Nanobody mutations against a Sphingomonas Cro/C1-type HTH protein

An arginine on a helix, followed directly by two phenylalanines, puts a positive charge beside a hydrophobic patch at this binding site. The target is a Cro/C1-type helix-turn-helix (HTH) DNA-binding domain-containing protein from Sphingomonas, possibly just one domain of it, and the binder is a nanobody.

Target sequence: MTAPLRPLPRLKQLAREINVTVPTLARVIGRSETYFRKRWNADTYLLDLPGEEIETLARFFGVPASELGG

Starting nanobody: QVQLQESGGGLVQAGGSLRLSCAASGSISSDYIFGWYRQAPGKEREFVAAIFSDGRAFYADSVKGRFTISRDNAKNTVYLQMNSLKPEDTAVYYCAVTLRRYYSGLYWGQGTQVTVSS

The predicted pose of the binder on its target:
Amino acid sequence: MTAPLRPLPRLKQLAREINVTVPTLARVIGRSETYFRKRWNADTYLLDLPGEEIETLARFFGVPASELGG
Amino acid sequence: QVQLQESGGGLVQAGGSLRLSCAASGSISSDYIFGWYRQAPGKEREFVAAIFSDGRAFYADSVKGRFTISRDNAKNTVYLQMNSLKPEDTAVYYCAVTLRRYYSGLYWGQGTQVTVSS
């Protein structure tokens, strides 16, 4: 039995490791800071983004999209 | 295996400019991203800039407007033009490349020292 997937905590860990900011990540996925910050601040382990945005973040961090719920 | 070699670092006075280069050799897929990161003594590594294979570039807020990332796909080389340098930009600068989605992580170069004196 593997541990449950926690895409939002994982994304936050990746961002902390290279000190990349929410405004920068919003630009990476082509969305407003308000849109992305709503997801960033959600009280959930899930990352509520469309698949293509998850893929773009995964490529930016160099990890498989599955780590981010893709 | 991929090898990364940074060059172009050095000592410069505040307000000056430097151009960093990073050449990648070895097996590189066509779908990869170059990035520049930096680490000052006693501080965590931080994102500086990245450029996707399609040419889209992204910058940390602290360097936006002063630094420009570019790539030469024929040479598998990424550049960082650093203008209006500040003492706060002093750090070892690393280039990195993402190679595969399923394999951990970024491949990193050895770094090049940039020192900005006031």

All structures and binding outcomes here are computed predictions, with no experiment behind them. Residues are numbered sequentially along each chain, not by an antibody scheme.

At the start, binder D31 in CDR1 forms a salt bridge with that arginine, target R59. In CDR2, F52 lies against target T56 and F60, and F58 against target R27 and V28. In CDR3, G105 shares a backbone hydrogen bond with target G62. The framework meets target I18, N19, V20, T24, R27 and F60. Each design is made from and compared with the reference, meaning the best design so far, initially the starting nanobody. All mutations are in the binder.

1. What do I33T in CDR1 and L99M in CDR3 do? Result: Predicted affinity rises sharply, and this design becomes the reference. I33 rested on target R59, whereas the smaller threonine only grazes it. Binder S53 gains a hydrogen bond and D54 a salt bridge to that arginine, though binder F47 stops packing against target I18. Position 99 has no stable contact before or after. Threonine may give polar partners room to reach the arginine, but neither mutation is tested alone.

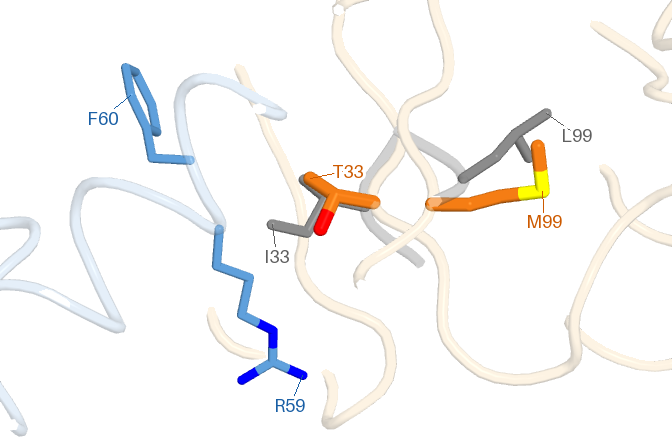
I33T/L99M near target R59 and F60, with old side chains in gray, new ones in orange and target residues in blue. These views use one predicted model apiece and draw its polar contacts as dashes; the discussion ignores those that don't recur across predictions.

2. How does D31W/S53W, placing tryptophans in CDR1 and CDR2, compare? Result: The design is predicted to bind more weakly. Both original residues bonded to target R59, and neither tryptophan finds a lasting contact. Binder D54 also loses its salt bridge to the arginine, and binder E44 its hydrogen bond to target N19. Bulky rings seem poor substitutes for these small polar groups.

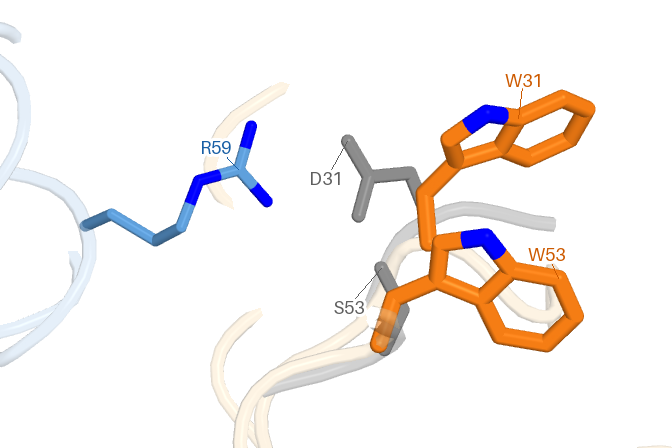
D31W/S53W beside target R59.

3. What follows from F52D/F58M in CDR2? Result: Predicted affinity falls steeply. In the reference, F52 covers target T56, R59 and F60, while F58 covers target R27 and V28. The variant cannot be placed reliably on the target, so its contacts are unknown. Loss of aromatic packing is a plausible cause.

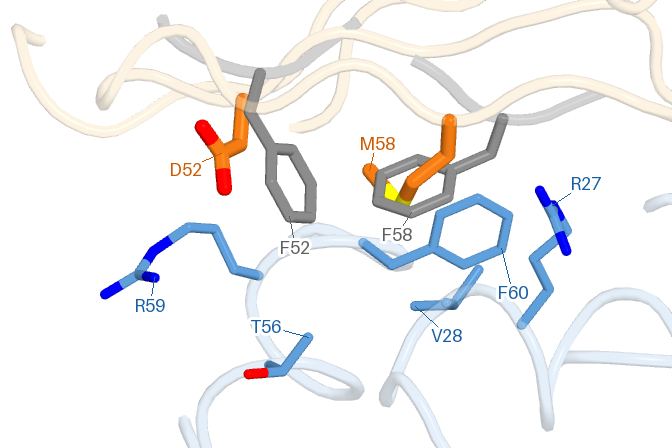
F52D/F58M with target R27, V28, T56, R59 and F60.

4. How does the CDR2 combination F52T/S53A/Y59D fare? Result: Much weaker binding is predicted. It removes the F52 ring and the S53 hydroxyl, both next to target R59, and replaces binder Y59, whose backbone bonds to target T24 and R27. No dependable arrangement of the complex emerges, and the three effects cannot be separated.

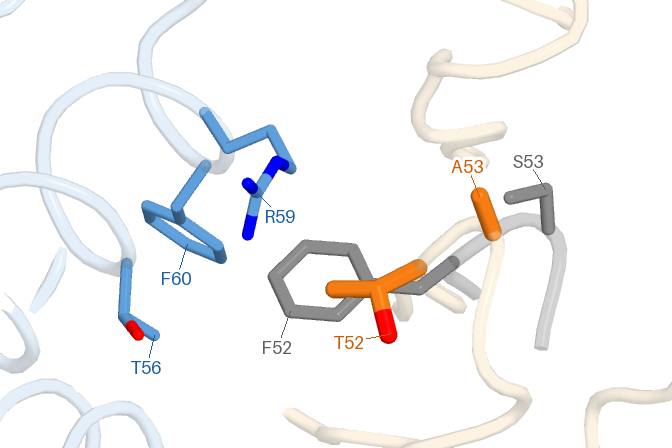
F52T/S53A with target T56, R59 and F60.

5. What happens with Y103L/G105L in CDR3? Result: Predicted affinity falls. L103 lies against target P64 as the tyrosine did, but L105 loses glycine's backbone hydrogen bond to target G62. The bond from binder E44 to target N19 also goes. Having no side chain may be what lets glycine bring the two backbones together.

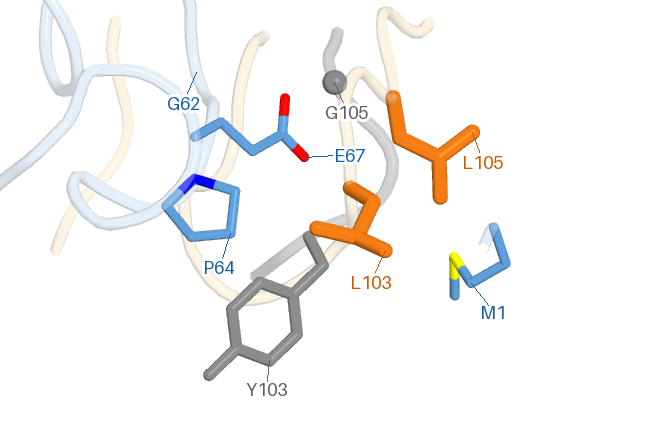
Y103L/G105L with target M1, G62, P64 and E67.

6. What is the effect of D54Q/Y103V/G105A, spanning CDR2 and CDR3? Result: This design is predicted to bind far more weakly. The original residues supply a salt bridge to target R59, packing against target P64 and the backbone bond to target G62. The new complex is too uncertain to read, though the missing charge and the added methyl at 105 could both matter.

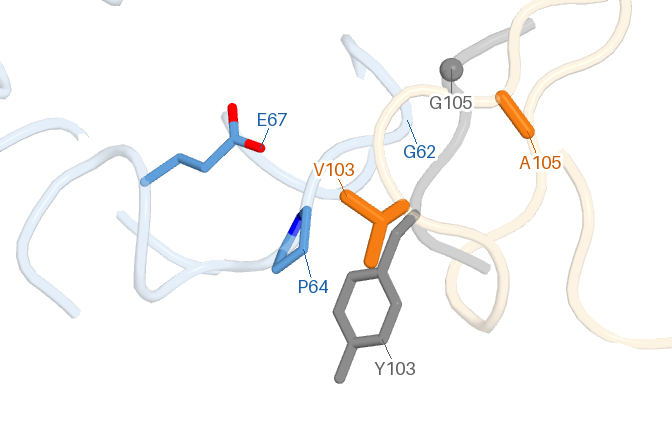
Y103V/G105A with target G62, P64 and E67.

7. Does S53T/R56Y in CDR2 alter predicted affinity? Result: It falls by a large margin in the prediction. Threonine keeps a hydroxyl but only brushes target R59, where serine made a hydrogen bond, and binder F52 loses its packing against target F60. Neither residue at 56 holds a contact. Threonine's branch may disturb the loop, although the tyrosine could contribute too.

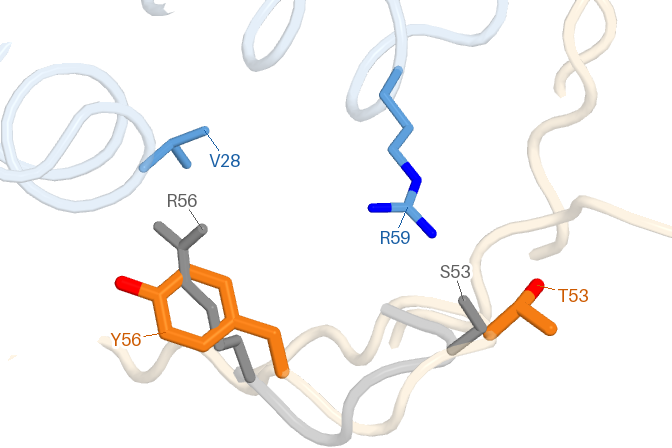
S53T/R56Y with target V28 and R59.

8. What about S53R/F58L, also in CDR2? Result: Binding is expected to be much weaker. R53 loses serine's bond to target R59, a like charge, and L58 touches target V28 but no longer R27. Binder T98 gains contacts with target R59, F60 and F61, yet binder F47 loses its hold on target I18 and V20, as does binder A50 on target F60. Such scattered changes suggest that the nanobody shifts on the site.

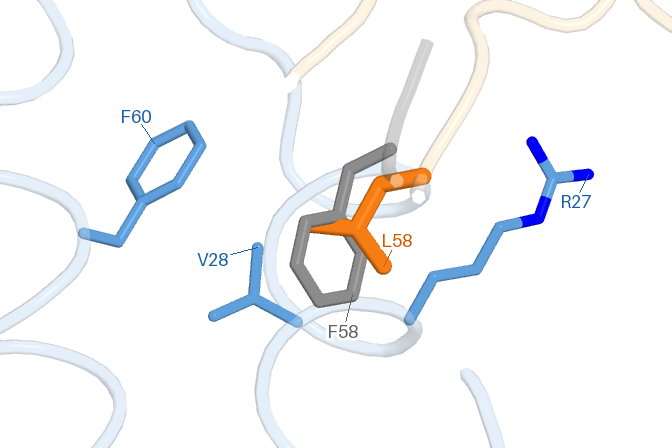
F58L with target R27, V28 and F60.

9. How does T33W/S53R/F58V, across CDR1 and CDR2, perform? Result: There is a large fall in predicted affinity. T33 lightly touched target R59, S53 bonded to it, and F58 lay against target R27 and V28. The variant has no trustworthy placement, so crowding, charge repulsion and lost packing are only possible explanations.

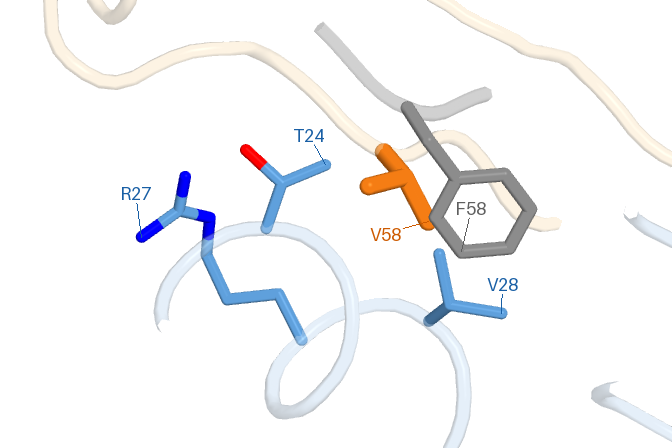
F58V with target T24, R27 and V28.

10. What does R100Y/L106M in CDR3 bring? Result: The design is predicted to bind more tightly and becomes the reference. R100 held a positive charge near target R59, while tyrosine packs against target A58 and R59. M106 lightly touches target I18, F60 and F61, where leucine brushed only F61. Binder T98 and S104 gain packing against target F61 and V63 respectively. Reduced repulsion and added packing probably outweigh the loss of the bonds from binder S53 and D54 to target R59.

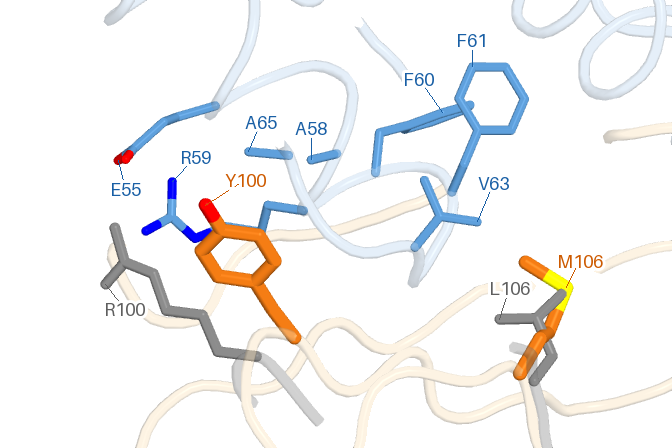
R100Y/L106M with target E55, A58, R59, F60, F61 and V63.

11. Where does F58M/Y100F/G105Q, in CDR2 and CDR3, lead? Result: Predicted affinity falls sharply. M58 packs against target V28 and F60 instead of R27 and V28, and binder Y59 loses its backbone bond to target R27. F100 leaves target A58 and R59, Q105 loses the bond to target G62, and binder T98 comes off target F61. With so much disturbed, the missing tyrosine hydroxyl cannot be singled out.

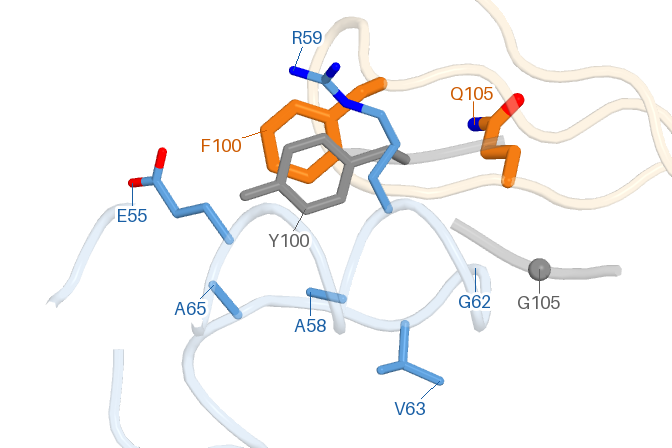
Y100F/G105Q with target E55, A58, R59, G62 and V63.

12. How does D31Q/Y100V/S104E, in CDR1 and CDR3, compare? Result: Weaker binding is predicted. The salt bridge to target R59, the ring packing against target A58 and R59, and serine's contact with target V63 all disappear, and none of the replacements engages steadily. Binder Y103 gains target P64, but binder T98 loses target F61, and binder R56 sits near target R59. The target arginine appears less well partnered.

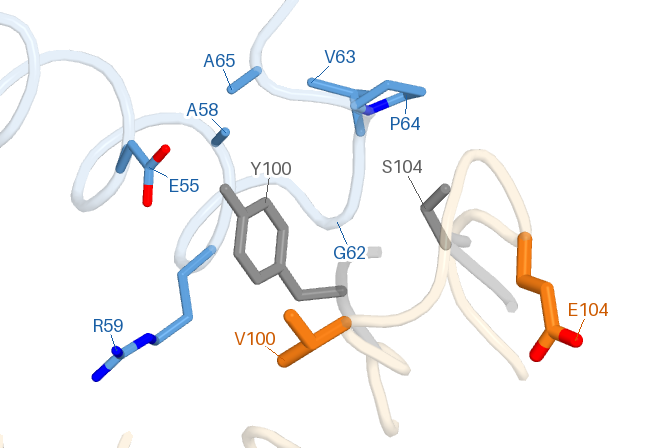
Y100V/S104E with target A58, R59, G62, V63 and P64.

13. What do two glutamines, D31Q/T98Q in CDR1 and CDR3, do? Result: The nanobody is predicted to bind more weakly. Q98 trades packing against target F61 for a hydrogen bond to the target F60 backbone and contact with target G62. Q31 loses the salt bridge to target R59. Binder D54 forms one instead, but binder R56 brings a like charge close and binder S104 leaves target V63. The new bonds apparently do not cover the losses.

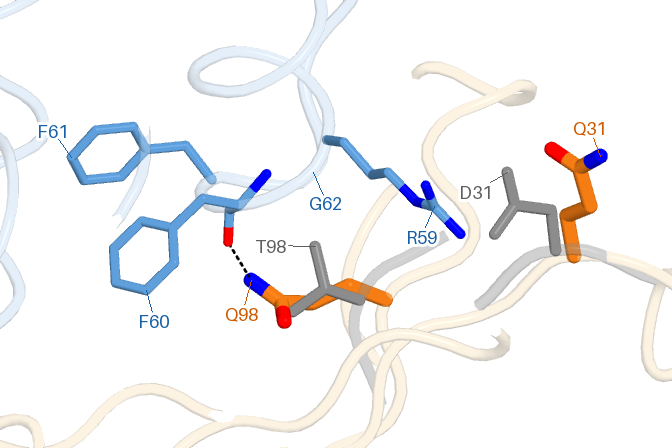
D31Q/T98Q with target R59, F60, F61 and G62.

14. What comes of F58Y/Y100W in CDR2 and CDR3? Result: Predicted affinity is about the same, and the reference stays. Y58 keeps the packing against target R27 and V28. W100 retains target A58 and R59 and also reaches E55 and G62, while binder R56 comes near the like charge of target R59. Both positions seem to accept another aromatic ring, without a clear benefit.

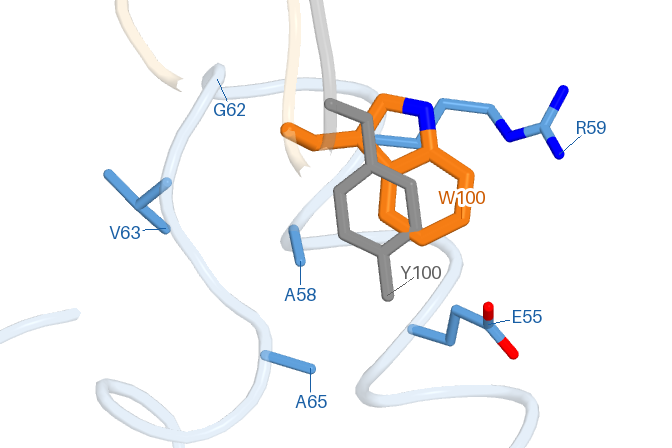
Y100W with target E55, A58, R59, G62 and V63.

15. How does G105L/M106F in CDR3 fare? Result: A fall in affinity is predicted. Leucine again loses the backbone bond to target G62, and F106 grazes only target F61, where methionine also reached I18 and F60. Binder T98 loses target F61, although binder S53 regains its bond to target R59. The parallel with design 5 suggests that glycine matters here.

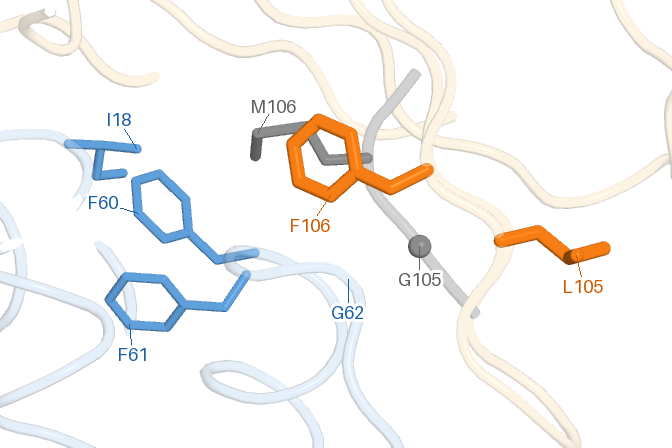
G105L/M106F with target I18, F60, F61 and G62.

16. What happens with F52G in CDR2 and R101Y in CDR3? Result: The design is predicted to bind much more weakly. Glycine removes the ring that covered target T56, R59 and F60, whereas R101 only skimmed target E55. As with the other F52 replacements, no reliable complex is obtained, which makes the lost ring the likelier cause.

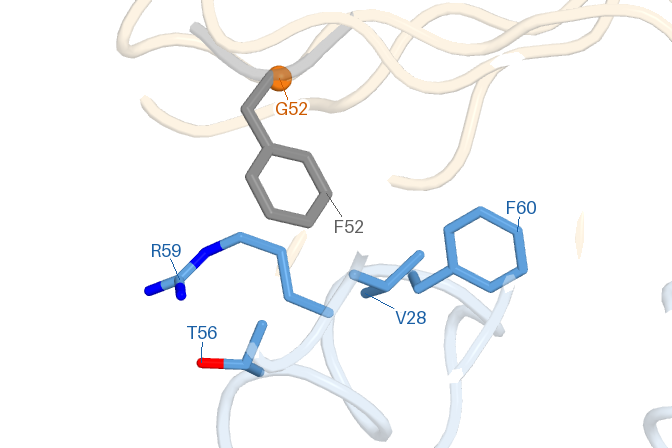
F52G, laid onto the earlier design's pose, with target V28, T56, R59 and F60.

17. What is the effect of T98I/M99D/S104P in CDR3? Result: Predicted affinity rises, making this the reference. P104 packs against target V63 and P64, where serine met only V63. I98 exchanges threonine's packing against target F61 for light contact from R59 to G62, and D99 brushes target G62 and V63, where methionine brushed G62. Binder Y100 gains a hydrogen bond to target R59 and packing against G62, and binder M106 settles onto target I18. Proline may stiffen the loop in a suitable shape, but the gain belongs to the three mutations together.

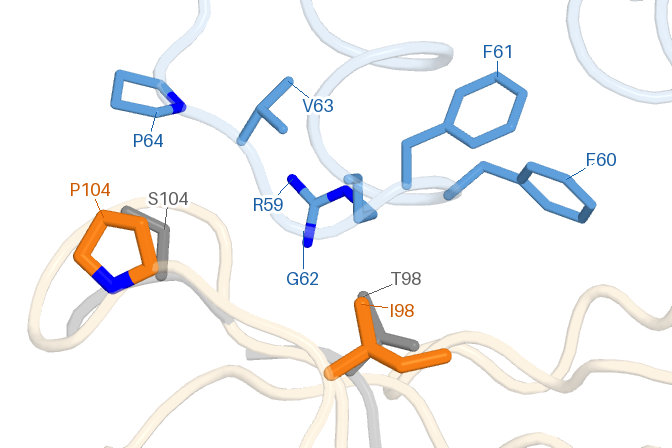
T98I/S104P with target R59, F60, F61, G62, V63 and P64.

18. What follows from A57T in CDR2 and Y103N in CDR3? Result: Predicted binding is essentially unchanged, and the mutations are not kept. Neither position has a lasting target contact before or after, which probably explains the tolerance.

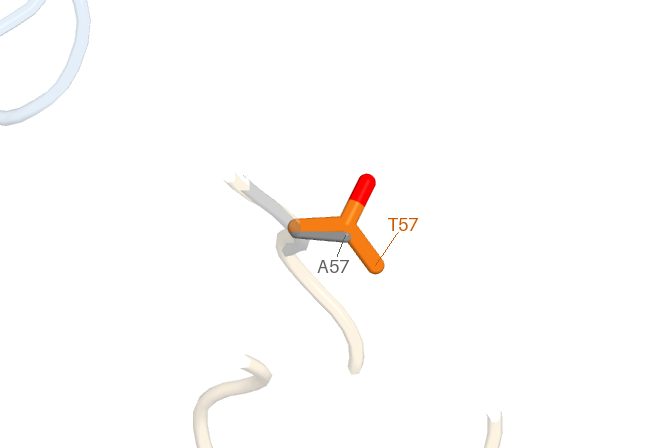
A57T, with no target residue close enough to be drawn.

19. How does D31N/R56K, in CDR1 and CDR2, compare? Result: Predicted affinity holds roughly level, so the reference stands. Asparagine replaces the salt bridge to target R59 with a hydrogen bond, and position 56 remains without a steady contact. Binder S53 gains a hydrogen bond to the same arginine as binder Y100 loses one. A short polar residue at 31 may suffice without a charge.

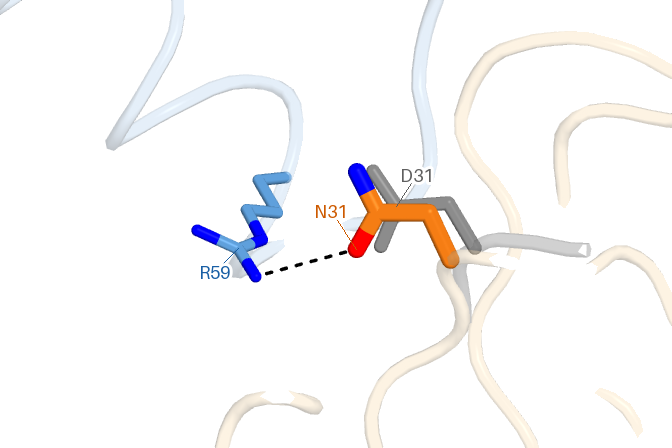
D31N beside target R59.

The best design overall is design 17, which is predicted to bind far more tightly than the starting nanobody. It carries I33T/T98I/L99D/R100Y/S104P/L106M, accumulated through designs 1, 10 and 17.

Final nanobody: QVQLQESGGGLVQAGGSLRLSCAASGSISSDYTFGWYRQAPGKEREFVAAIFSDGRAFYADSVKGRFTISRDNAKNTVYLQMNSLKPEDTAVYYCAVIDYRYYPGMYWGQGTQVTVSS

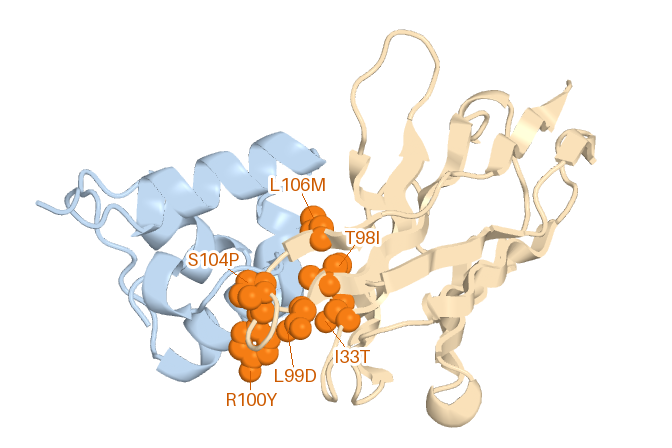
The whole final complex, with the target in pale blue, the binder in pale orange and side chains that differ from the start as orange spheres.

Around target R59, the predictions favor short polar partners and aromatic packing. That means aspartate or asparagine at binder position 31, phenylalanine at 52, which also covers target T56 and F60, and tyrosine or tryptophan at 100. Threonine at 33 is part of the largest predicted gain. Over target R27 and V28, they favor phenylalanine or tyrosine at binder position 58.

Along the target loop from G62 to P64, the favored binder has proline at 104 for packing and glycine at 105 for the backbone bond, followed by methionine at 106 against target I18 and F61. Binder Y37, R45, F47, A50 and D61 also carry the modelled interface but are never varied, and the backbone of binder Y59 bonds to target R27.

The predictions argue against removing the rings at binder positions 52 and 58, adding a side chain at 105, enlarging 31 or 53, or placing positive charge beside target R59. Because every design changes several residues, these preferences are inferences from recurring patterns.